Mutational analysis of a minibinder against hypoxia-inducible factor-proline dioxygenase

A phenylalanine on one strand of the target, hypoxia-inducible factor-proline dioxygenase, distinguishes this site: its backbone pairs with a strand of the 65-residue starting binder, while a binder helix also rests against it. All structures and outcomes here are computed rather than measured, so each binding effect is a prediction.

Target sequence: MQMDLRIWSAQNTAMVACYPGNGTGYVRHVDNPNGDGRCVTCIYYLNKDWDAKVSGGILRIFPEGKAQFADIEPKFDRLLFFWSDRRNPHEVQPAFATRYAITVWYFDADERARAKVKYLTGEKGVRVELNKPSDSVGKGVL

Starting binder sequence: MKATIEELFDGIFVIDIKSSKGIAEKLLRKAVRKLKKAGKNGVKFKLDDFLKLPNEALEKLKKMQ

Here is the predicted structure of the unmutated complex.
């Protein structure tokens, strides 16, 4: 099956994030809980010589319907791909060293088109701003 | 690019790039500059050159299915 991800052109920007190493993390959330068009989350990790036993900062994914979770260390030169919807609630555990990542979202063209129509119905403007993970948590989903 | 690919659960892929030939270091320096300039722990910026790696990896994943 071919994934139609033409939508990165509407999002040819990325989110770069830093966890400053003071025990901050990111609470459990879903990137796209409500059909905003994002279908694949890609994270590129930039942290040299990361040892999660010392520095924490593990990304924990709780795949829907599974009793177990996946732990991903934010290692240098690592890409992580997962479905952006309710299949993959996830969190960033507290980080005790500065932790860098770049996030890119890929969109499903049909879902994105429907999301734009939905916003037009509720607003006079036409522009749909796509949310980063922190914005998803700020909407109170998960 | 040379990489190892591991599927941890259905649809969750970890790809460890064996050599990025300085791309990751360049991205890190750029990321640090952008975050300092913004004075924030998160900022959006354009990454046209950097989309090659995620796009190439995604195409490889599509072919595995």
């Amino acid at each position: 099956m071919q994934m139609d991800l033409r939508i990165w052109s509407a999002q040819n920007t990325a989110m770069v994030a830093c966890y400053p190493g003071n025990g901050t993390g990111y609470v459990r959330h879903v990137d796209n809980p409500n059909g905003d068009g994002r279908c694949v989350t890609c994270i590129y990790y930039l942290n040299k010589d990361w040892d999660a036993k010392v520095s924490g900062g593990i990304l924990r994914i709780f795949p829907e319907g599974k009793a177990q979770f996946a732990d991903i260390e934010p290692k240098f030169d690592r890409l992580l791909f997962f479905w952006s919807d309710r299949r993959n609630p996830h969190e960033v555990q507290p980080a005790f060293a500065t932790r860098y990542a770049i996030t890119v979202w890929y969109f499903d063209a049909d879902e994105r088109a429907r999301a734009k129509v939905k916003y037009l119905t509720g607003e006079k403007g036409v522009r749909v701003e796509l949310n980063k993970p922190s914005d998803s948590v700020g909407k109170g989903v998960l | 690019m040379k990489a190892t690919i591991e599927e941890l659960f259905d649809g969750i892929f970890v790809i460890d790039i064996k050599s990025s030939k300085g791309i990751a270091e360049k991205l890190l320096r750029k990321a640090v500059r952008k975050l300092k300039k913004a004075g924030k722990n998160g900022v959006k910026f354009k990454l046209d050159d950097f989309l090659k790696l995620p796009n190439e990896a995604l195409e490889k994943l599509k072919k595995m299915q």

That phenylalanine is target F81. Binder strand 2 pairs with target D77, L79 and F81, and strand 3 with target A14 and V16. Binder helix 1 covers target Y44, L46 and Y100, and strand 1 lies against target P63 and A70. All mutations are in the binder, and each design is made from the running best, initially the starting sequence.

Design 1. The F9->L, F13->Y, I17->Q, F45->N mutant should bind the target far less avidly than the running best. Beforehand, binder F9 lies on the target loop around P63, I17 on target D77 and L79, and F45 on target V16. Reduced hydrophobic packing may be responsible, but the mutant cannot be placed reliably, so its contacts are unknown.

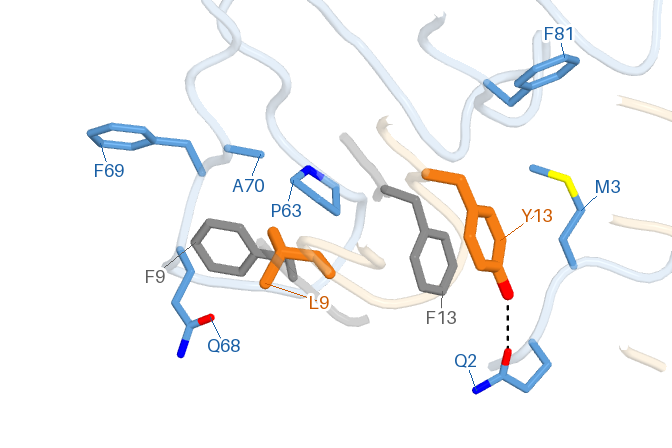
F9->L and F13->Y near target P63, F69, A70 and F81, with old side chains gray, new ones orange and target residues blue. Throughout, dashed lines are the polar contacts of just the one model drawn; the text counts only contacts that most of the models share.

Design 2. Our model suggests that combining F13->Y, S20->N, G42->I and K46->P hinders recognition of the target. Binder Y13 keeps its backbone bond to target F81 and adds packing there, but N20 loses the serine's hydrogen bond to target D77. The binder sits differently, with I42 meeting target Y106, perhaps because proline distorts strand 3.

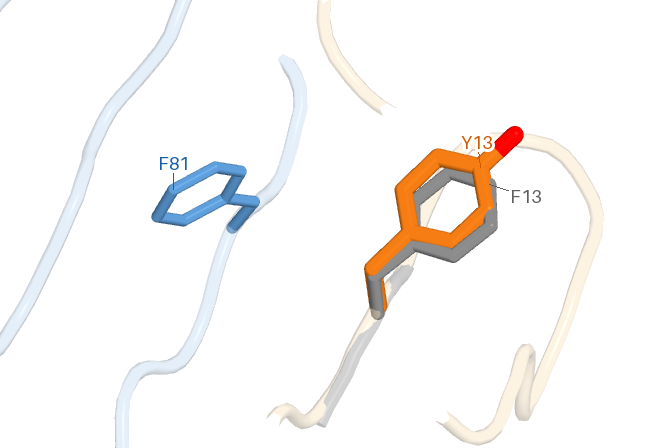
F13->Y beside target F81.

Design 3. With D16->L, A31->E, L35->I and K44->N, the binder is predicted to underperform the running best by a wide margin. No dependable bound arrangement emerges. Leucine cannot reproduce the salt bridge from binder D16 to target R78, and glutamate puts a charge where A31 met hydrophobic target V16. Either could contribute.

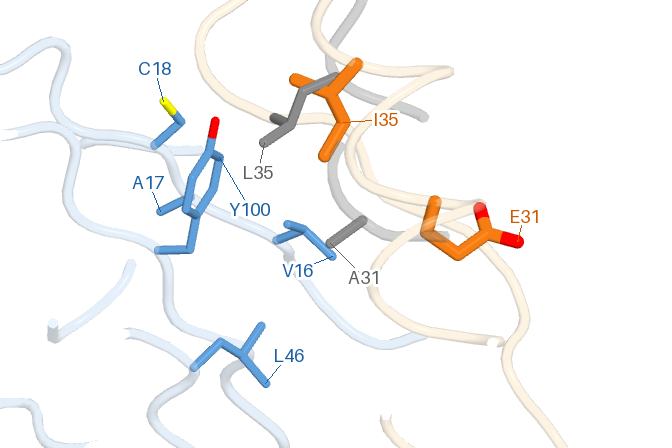
L35->I and A31->E with target V16, C18 and Y100.

Design 4. Versus the running best, the K26->R, V32->I, L35->R, K62->R variant is probably the stronger binder in the model. Binder I32 stays on target Y100, and A31 now joins it. Binder R35 leaves target V16 and A17 but retains C18 and Y100, while binder R26 and R62 make little or no contact. A closer fit around the tyrosine ring may explain the gain, and all four mutations carry forward.

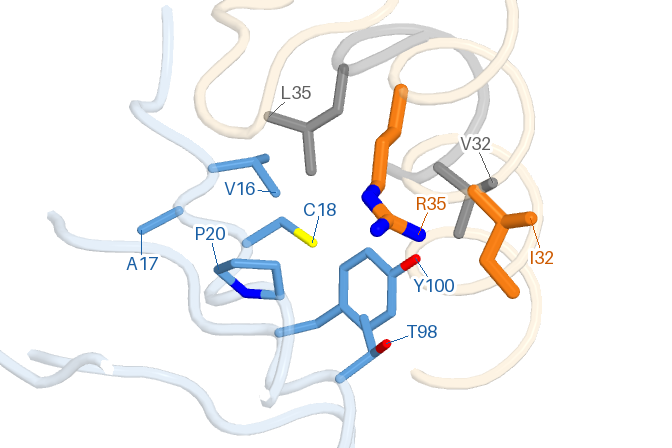
L35->R and V32->I with target V16, C18 and Y100.

Design 5. Together, V14->T, A24->S, L28->K and L51->F seem to hurt predicted binding. Binder S24 adds hydrogen bonds to target Y44 and D77, T14 adds target L80, and F51 stays on target V104. However, K28 loses the leucine's packing against target K48 and Y100, and binder L8 leaves target A70 and I72. These losses may outweigh the new bonds.

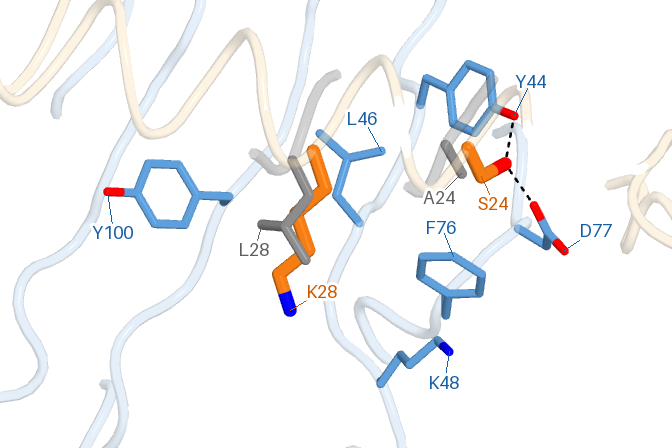
A24->S and L28->K among target Y44, L46, D77 and Y100.

Design 6. Benchmarked against the running best, the I12->L, S19->T, R35->Q, L58->Q variant ranks far lower for predicted binding. Binder L12 trades target N88 for F82, and Q35 hydrogen-bonds to target Y100 instead of packing against it. Polar Q58 abandons target L5, F81 and Y106, plausibly loosening helix 3 from this hydrophobic patch.

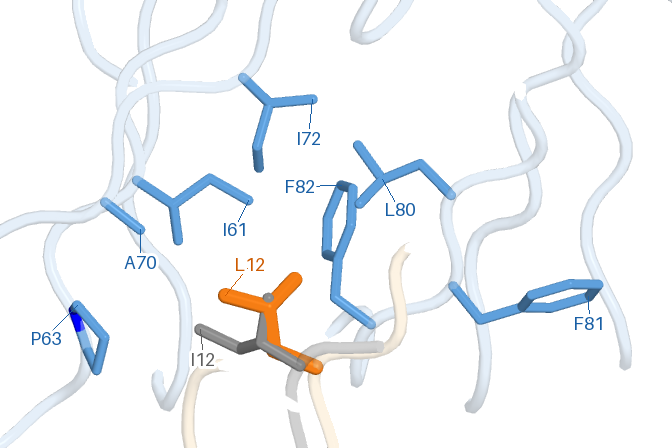
I12->L near target I61 and F82.

Design 7. The F9->Y, L27->I, V43->A, L47->F mutant should bind less avidly than the running best. Binder Y9 loses target Q68 and F69 while gaining K66, and I27 exchanges target Y44 for V16. The backbone bond of binder position 43 moves from target V16 to C18, and F47 pairs with target A14, suggesting that strand 3 slips out of register.

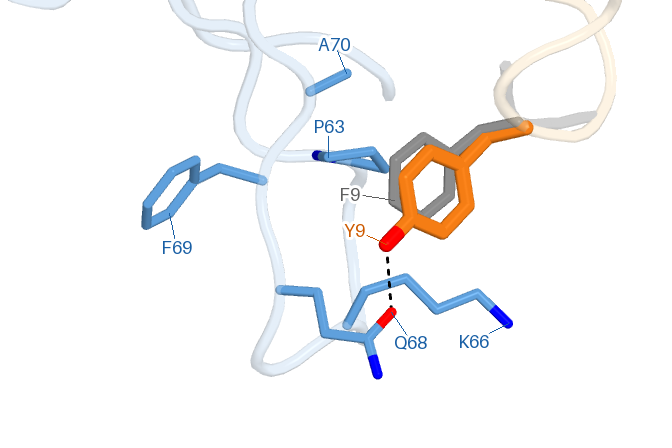
F9->Y with target P63, K66, Q68, F69 and A70.

Design 8. Our model suggests that G11->E, A24->P, E25->D and A31->V together greatly hinder recognition. Binder E11 reaches target W83 and N88, D25 keeps the salt bridge to target K48, and V31 adds target V16 and I102. Yet P24 loses target Y44, binder L8 leaves target A70 and I72, and binder I12 leaves target N88. Replacing a loop glycine and placing proline in a helix may both strain the backbone.

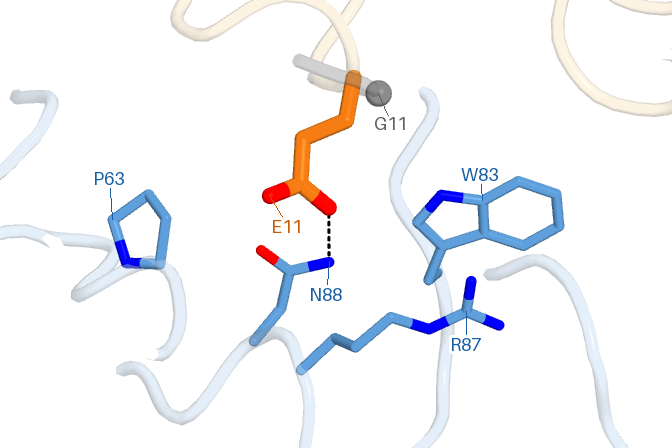
G11->E beside target W83, R87 and N88.

Design 9. With E7->Q, D10->P, I15->V and F45->S, the binder is predicted to outperform the running best. Binder V15 preserves the contacts with target L79 and F81. S45 keeps its backbone bond to target A14 but releases V16, which binder F50 now covers, and binder P54 gains target C42 and L79. Q7 and P10 scarcely engage the target, although proline may stiffen the turn between strands 1 and 2. All four mutations carry forward, their separate effects unresolved.

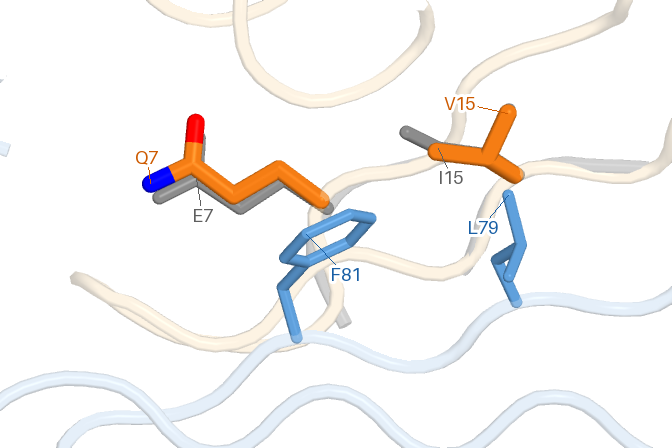
I15->V and E7->Q, shown with target L79 and F81.

Design 10. Versus the running best, the G42->K, K44->E, S45->F, L47->N variant is expected to be about as good a binder. Binder K42 meets target A17, E44 shifts to target T13, and N47 pairs with the backbone of target N12. The restored F45 regains target V16 as binder F50 loses it. Gains and losses appear to cancel, and design 9 remains the running best.

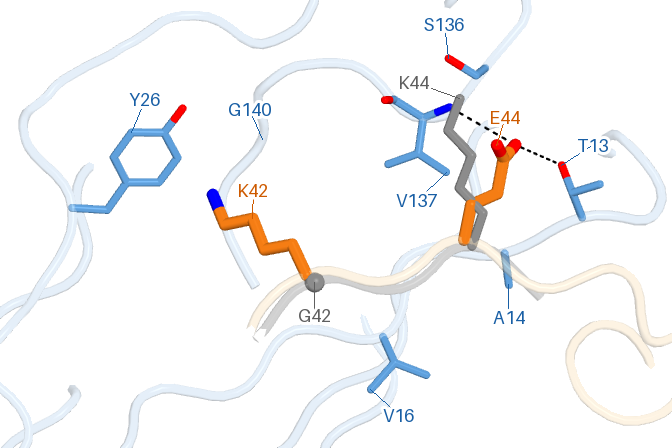
K44->E and G42->K near target T13, A14 and V16.

Design 11. As a set, F13->L, I17->L, L28->K and L47->V seem to hurt predicted binding severely. Binder L17 and K28 keep their predecessors' partners, while L13 and V47 add packing on target F81 and A14, respectively. These local contacts do not explain the drop, though elsewhere binder L8 leaves target A70 and I72, and binder I12 leaves target N88.

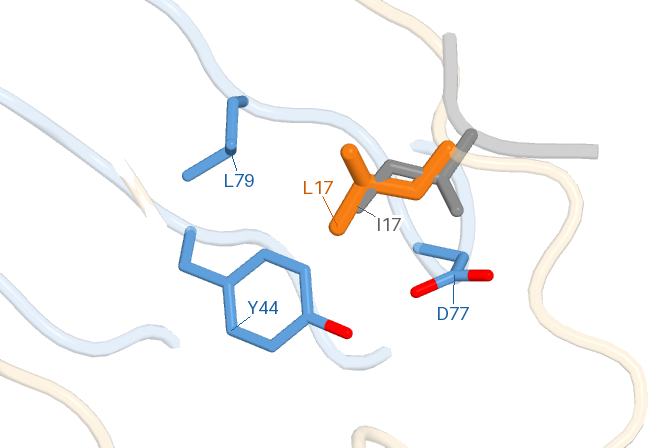
I17->L with target Y44, D77 and L79.

Design 12. Benchmarked against the running best, the G11->E, S20->D, A31->M, P54->S variant ranks much lower for predicted binding. Binder D20 puts a negative charge beside target D77, likely turning the serine's hydrogen bonding into repulsion. E11 loses the glycine's backbone bond to target W83, and S54 trades packing on target C42 and L79 for a hydrogen bond to Y106. The wider reach of M31, onto target V16 and I102, apparently cannot compensate.

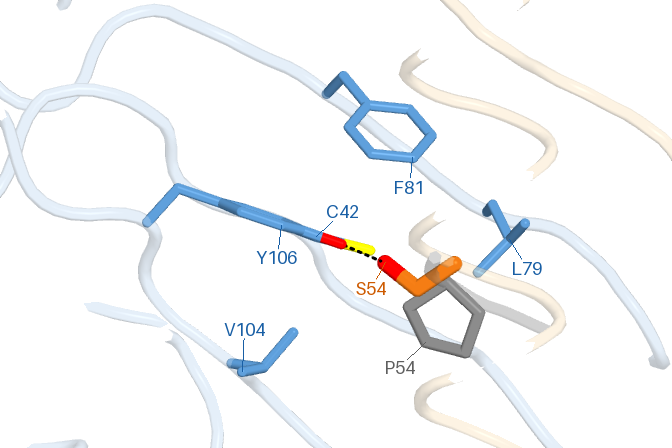
P54->S among target C42, L79 and Y106.

Design 13. The V43->F, L51->F mutant should bind more avidly than the running best. Binder F43 keeps the backbone bond to target V16 and now packs against it too, while F51 extends from target V104 to I7 and N12. The larger rings probably cover this mostly nonpolar surface more fully. Both carry forward, though neither is isolated, and L51->F also appears in the lower-ranked design 5.

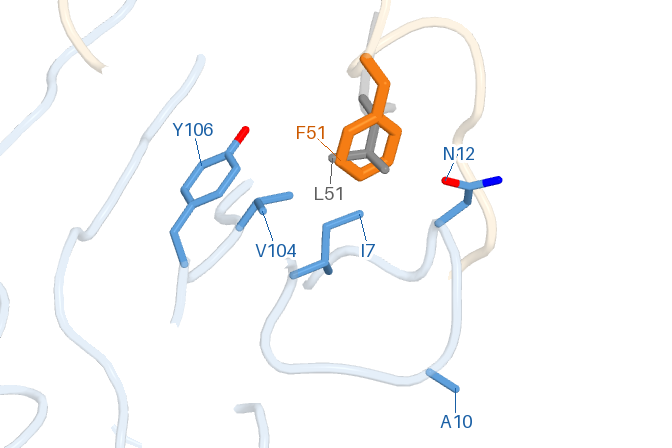
L51->F with target I7, N12 and V104.

Design 14. Our model suggests that K44->R with K46->V hinders recognition. Binder position 44 moves from target T13 to A17, and position 46 from target N12 to M15, which implies that strand 3 slides along its partner. Binder S20 also loses its hydrogen bond to target Y44.

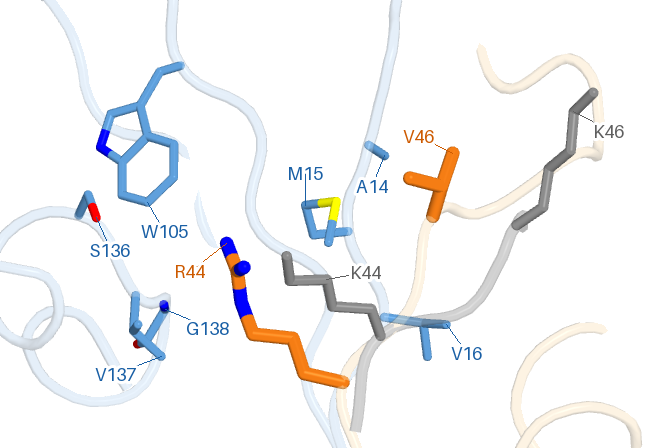
K44->R and K46->V near target A14, M15 and V16, with the earlier binder superimposed on the new pose.

Design 15. With F9->M, I12->V, D16->N and L28->K, the binder is predicted to fall far short of the running best. Binder M9 loses target K66, the shorter V12 loses target F82 and N88, and K28 loses target L46. Neutral N16 reduces the salt bridge with target R78 to a hydrogen bond. Each position gives something up, so the penalty may be cumulative.

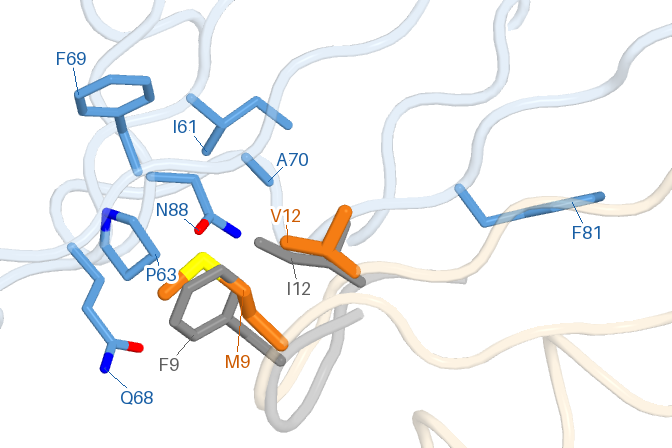
F9->M and I12->V with target I61, P63, F69 and N88.

Design 16. Versus the running best, the E25->D, N41->Y, F43->K, L53->G variant is expected to be a much weaker binder. Binder D25 retains the salt bridge to target K48, but Y41 and K43 lose their backbone bonds to target C18 and V16, suggesting that this end of strand 3 peels away. G53 has no side chain to cover target Y44 and L79.

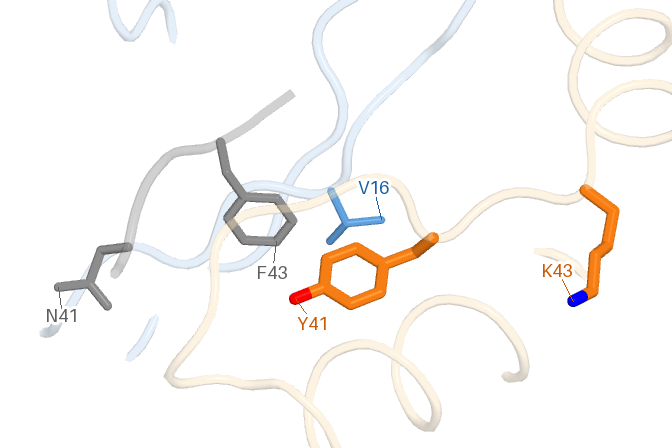
N41->Y and F43->K beside target V16, with the earlier binder overlaid on the new pose.

Design 17. The pair I32->V and L53->A seems to hurt predicted binding. Binder V32 still rests on target Y100, whereas A53 no longer reaches target Y44 or L79. Shortening the leucine is the more visible cause, although the two mutations are not tested separately.

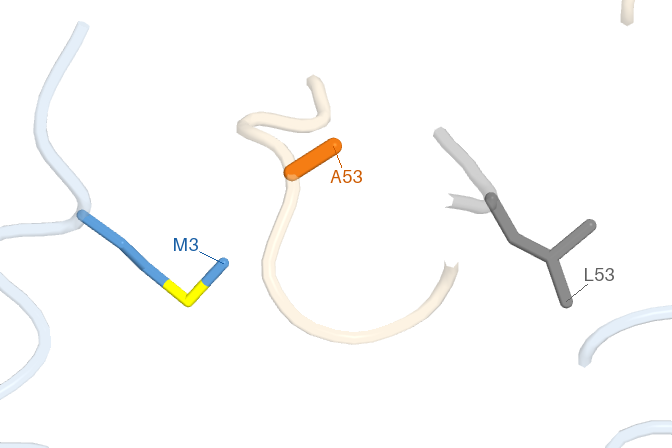
L53->A and target M3, with the earlier binder superimposed on the new pose.

Design 18. Benchmarked against the running best, the V14->E, L61->I variant ranks far lower for predicted binding. Binder E14 forms a salt bridge with target R78 while binder D16 loses its own, so the two acids may compete for one partner. Binder I61 keeps target F81 but loses V40 and W83, perhaps because its beta-branched shape fits less well.

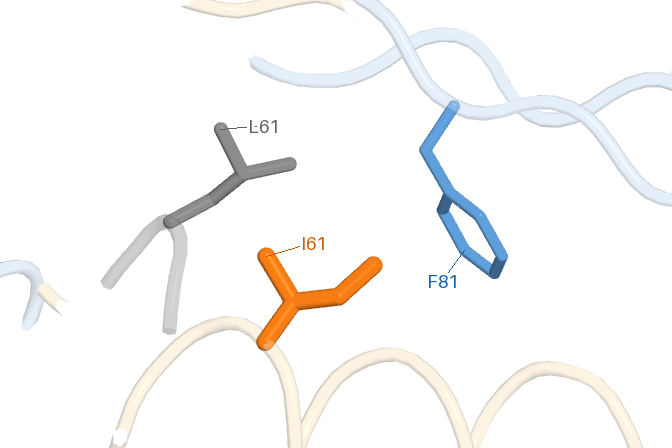
L61->I beside target F81, with the earlier binder overlaid on the new pose.

The overall best is design 13, which is predicted to bind far better than the starting sequence and has a confidently modeled interface. It carries E7->Q, D10->P, I15->V, K26->R, V32->I, L35->R, V43->F, F45->S, L51->F and K62->R.

Final binder sequence: MKATIEQLFPGIFVVDIKSSKGIAERLLRKAIRKRKKAGKNGFKSKLDDFFKLPNEALEKLRKMQ

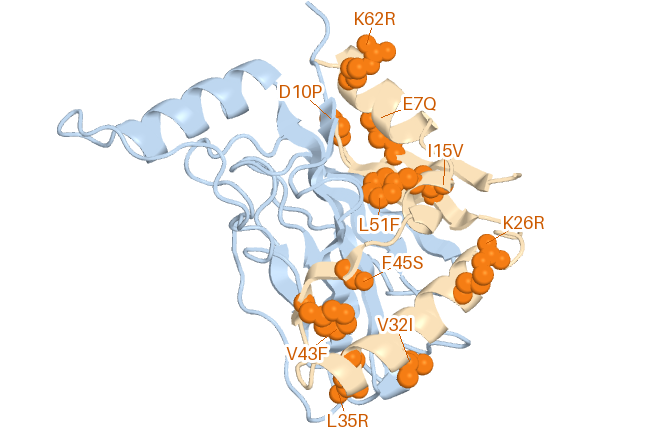
The final complex, with the target pale blue, the binder pale orange and side chains that differ from the start as orange spheres.

The predictions favor a binder that pairs backbones with two target segments, D77 to W83 and N12 to C18, and covers the adjoining hydrophobic surface. Because mutations come in groups, preferences at single positions are inferences. Favored aromatic residues are binder F9 on the target loop around P63, F43 on target V16, and F50 and F51 around target V104, whereas position 45 needs no ring. Aliphatic side chains suit binder L8 and I12 near target A70 and I61, L28 and I32 on target Y100, I17 and L53 on target L79, and L58 and L61 on target F81. The preferred polar contacts join binder D16 to target R78, E25 to target K48, and S20 to target Y44 and D77.

The predictions disfavor designs that place an acid beside target D77 or a second acid at target R78, enlarge binder G11 or A31, shorten binder L53, or put charged or polar residues at binder positions 28, 43 or 58. Overall, they favor added packing that leaves strand register and the existing hydrophobic anchors intact.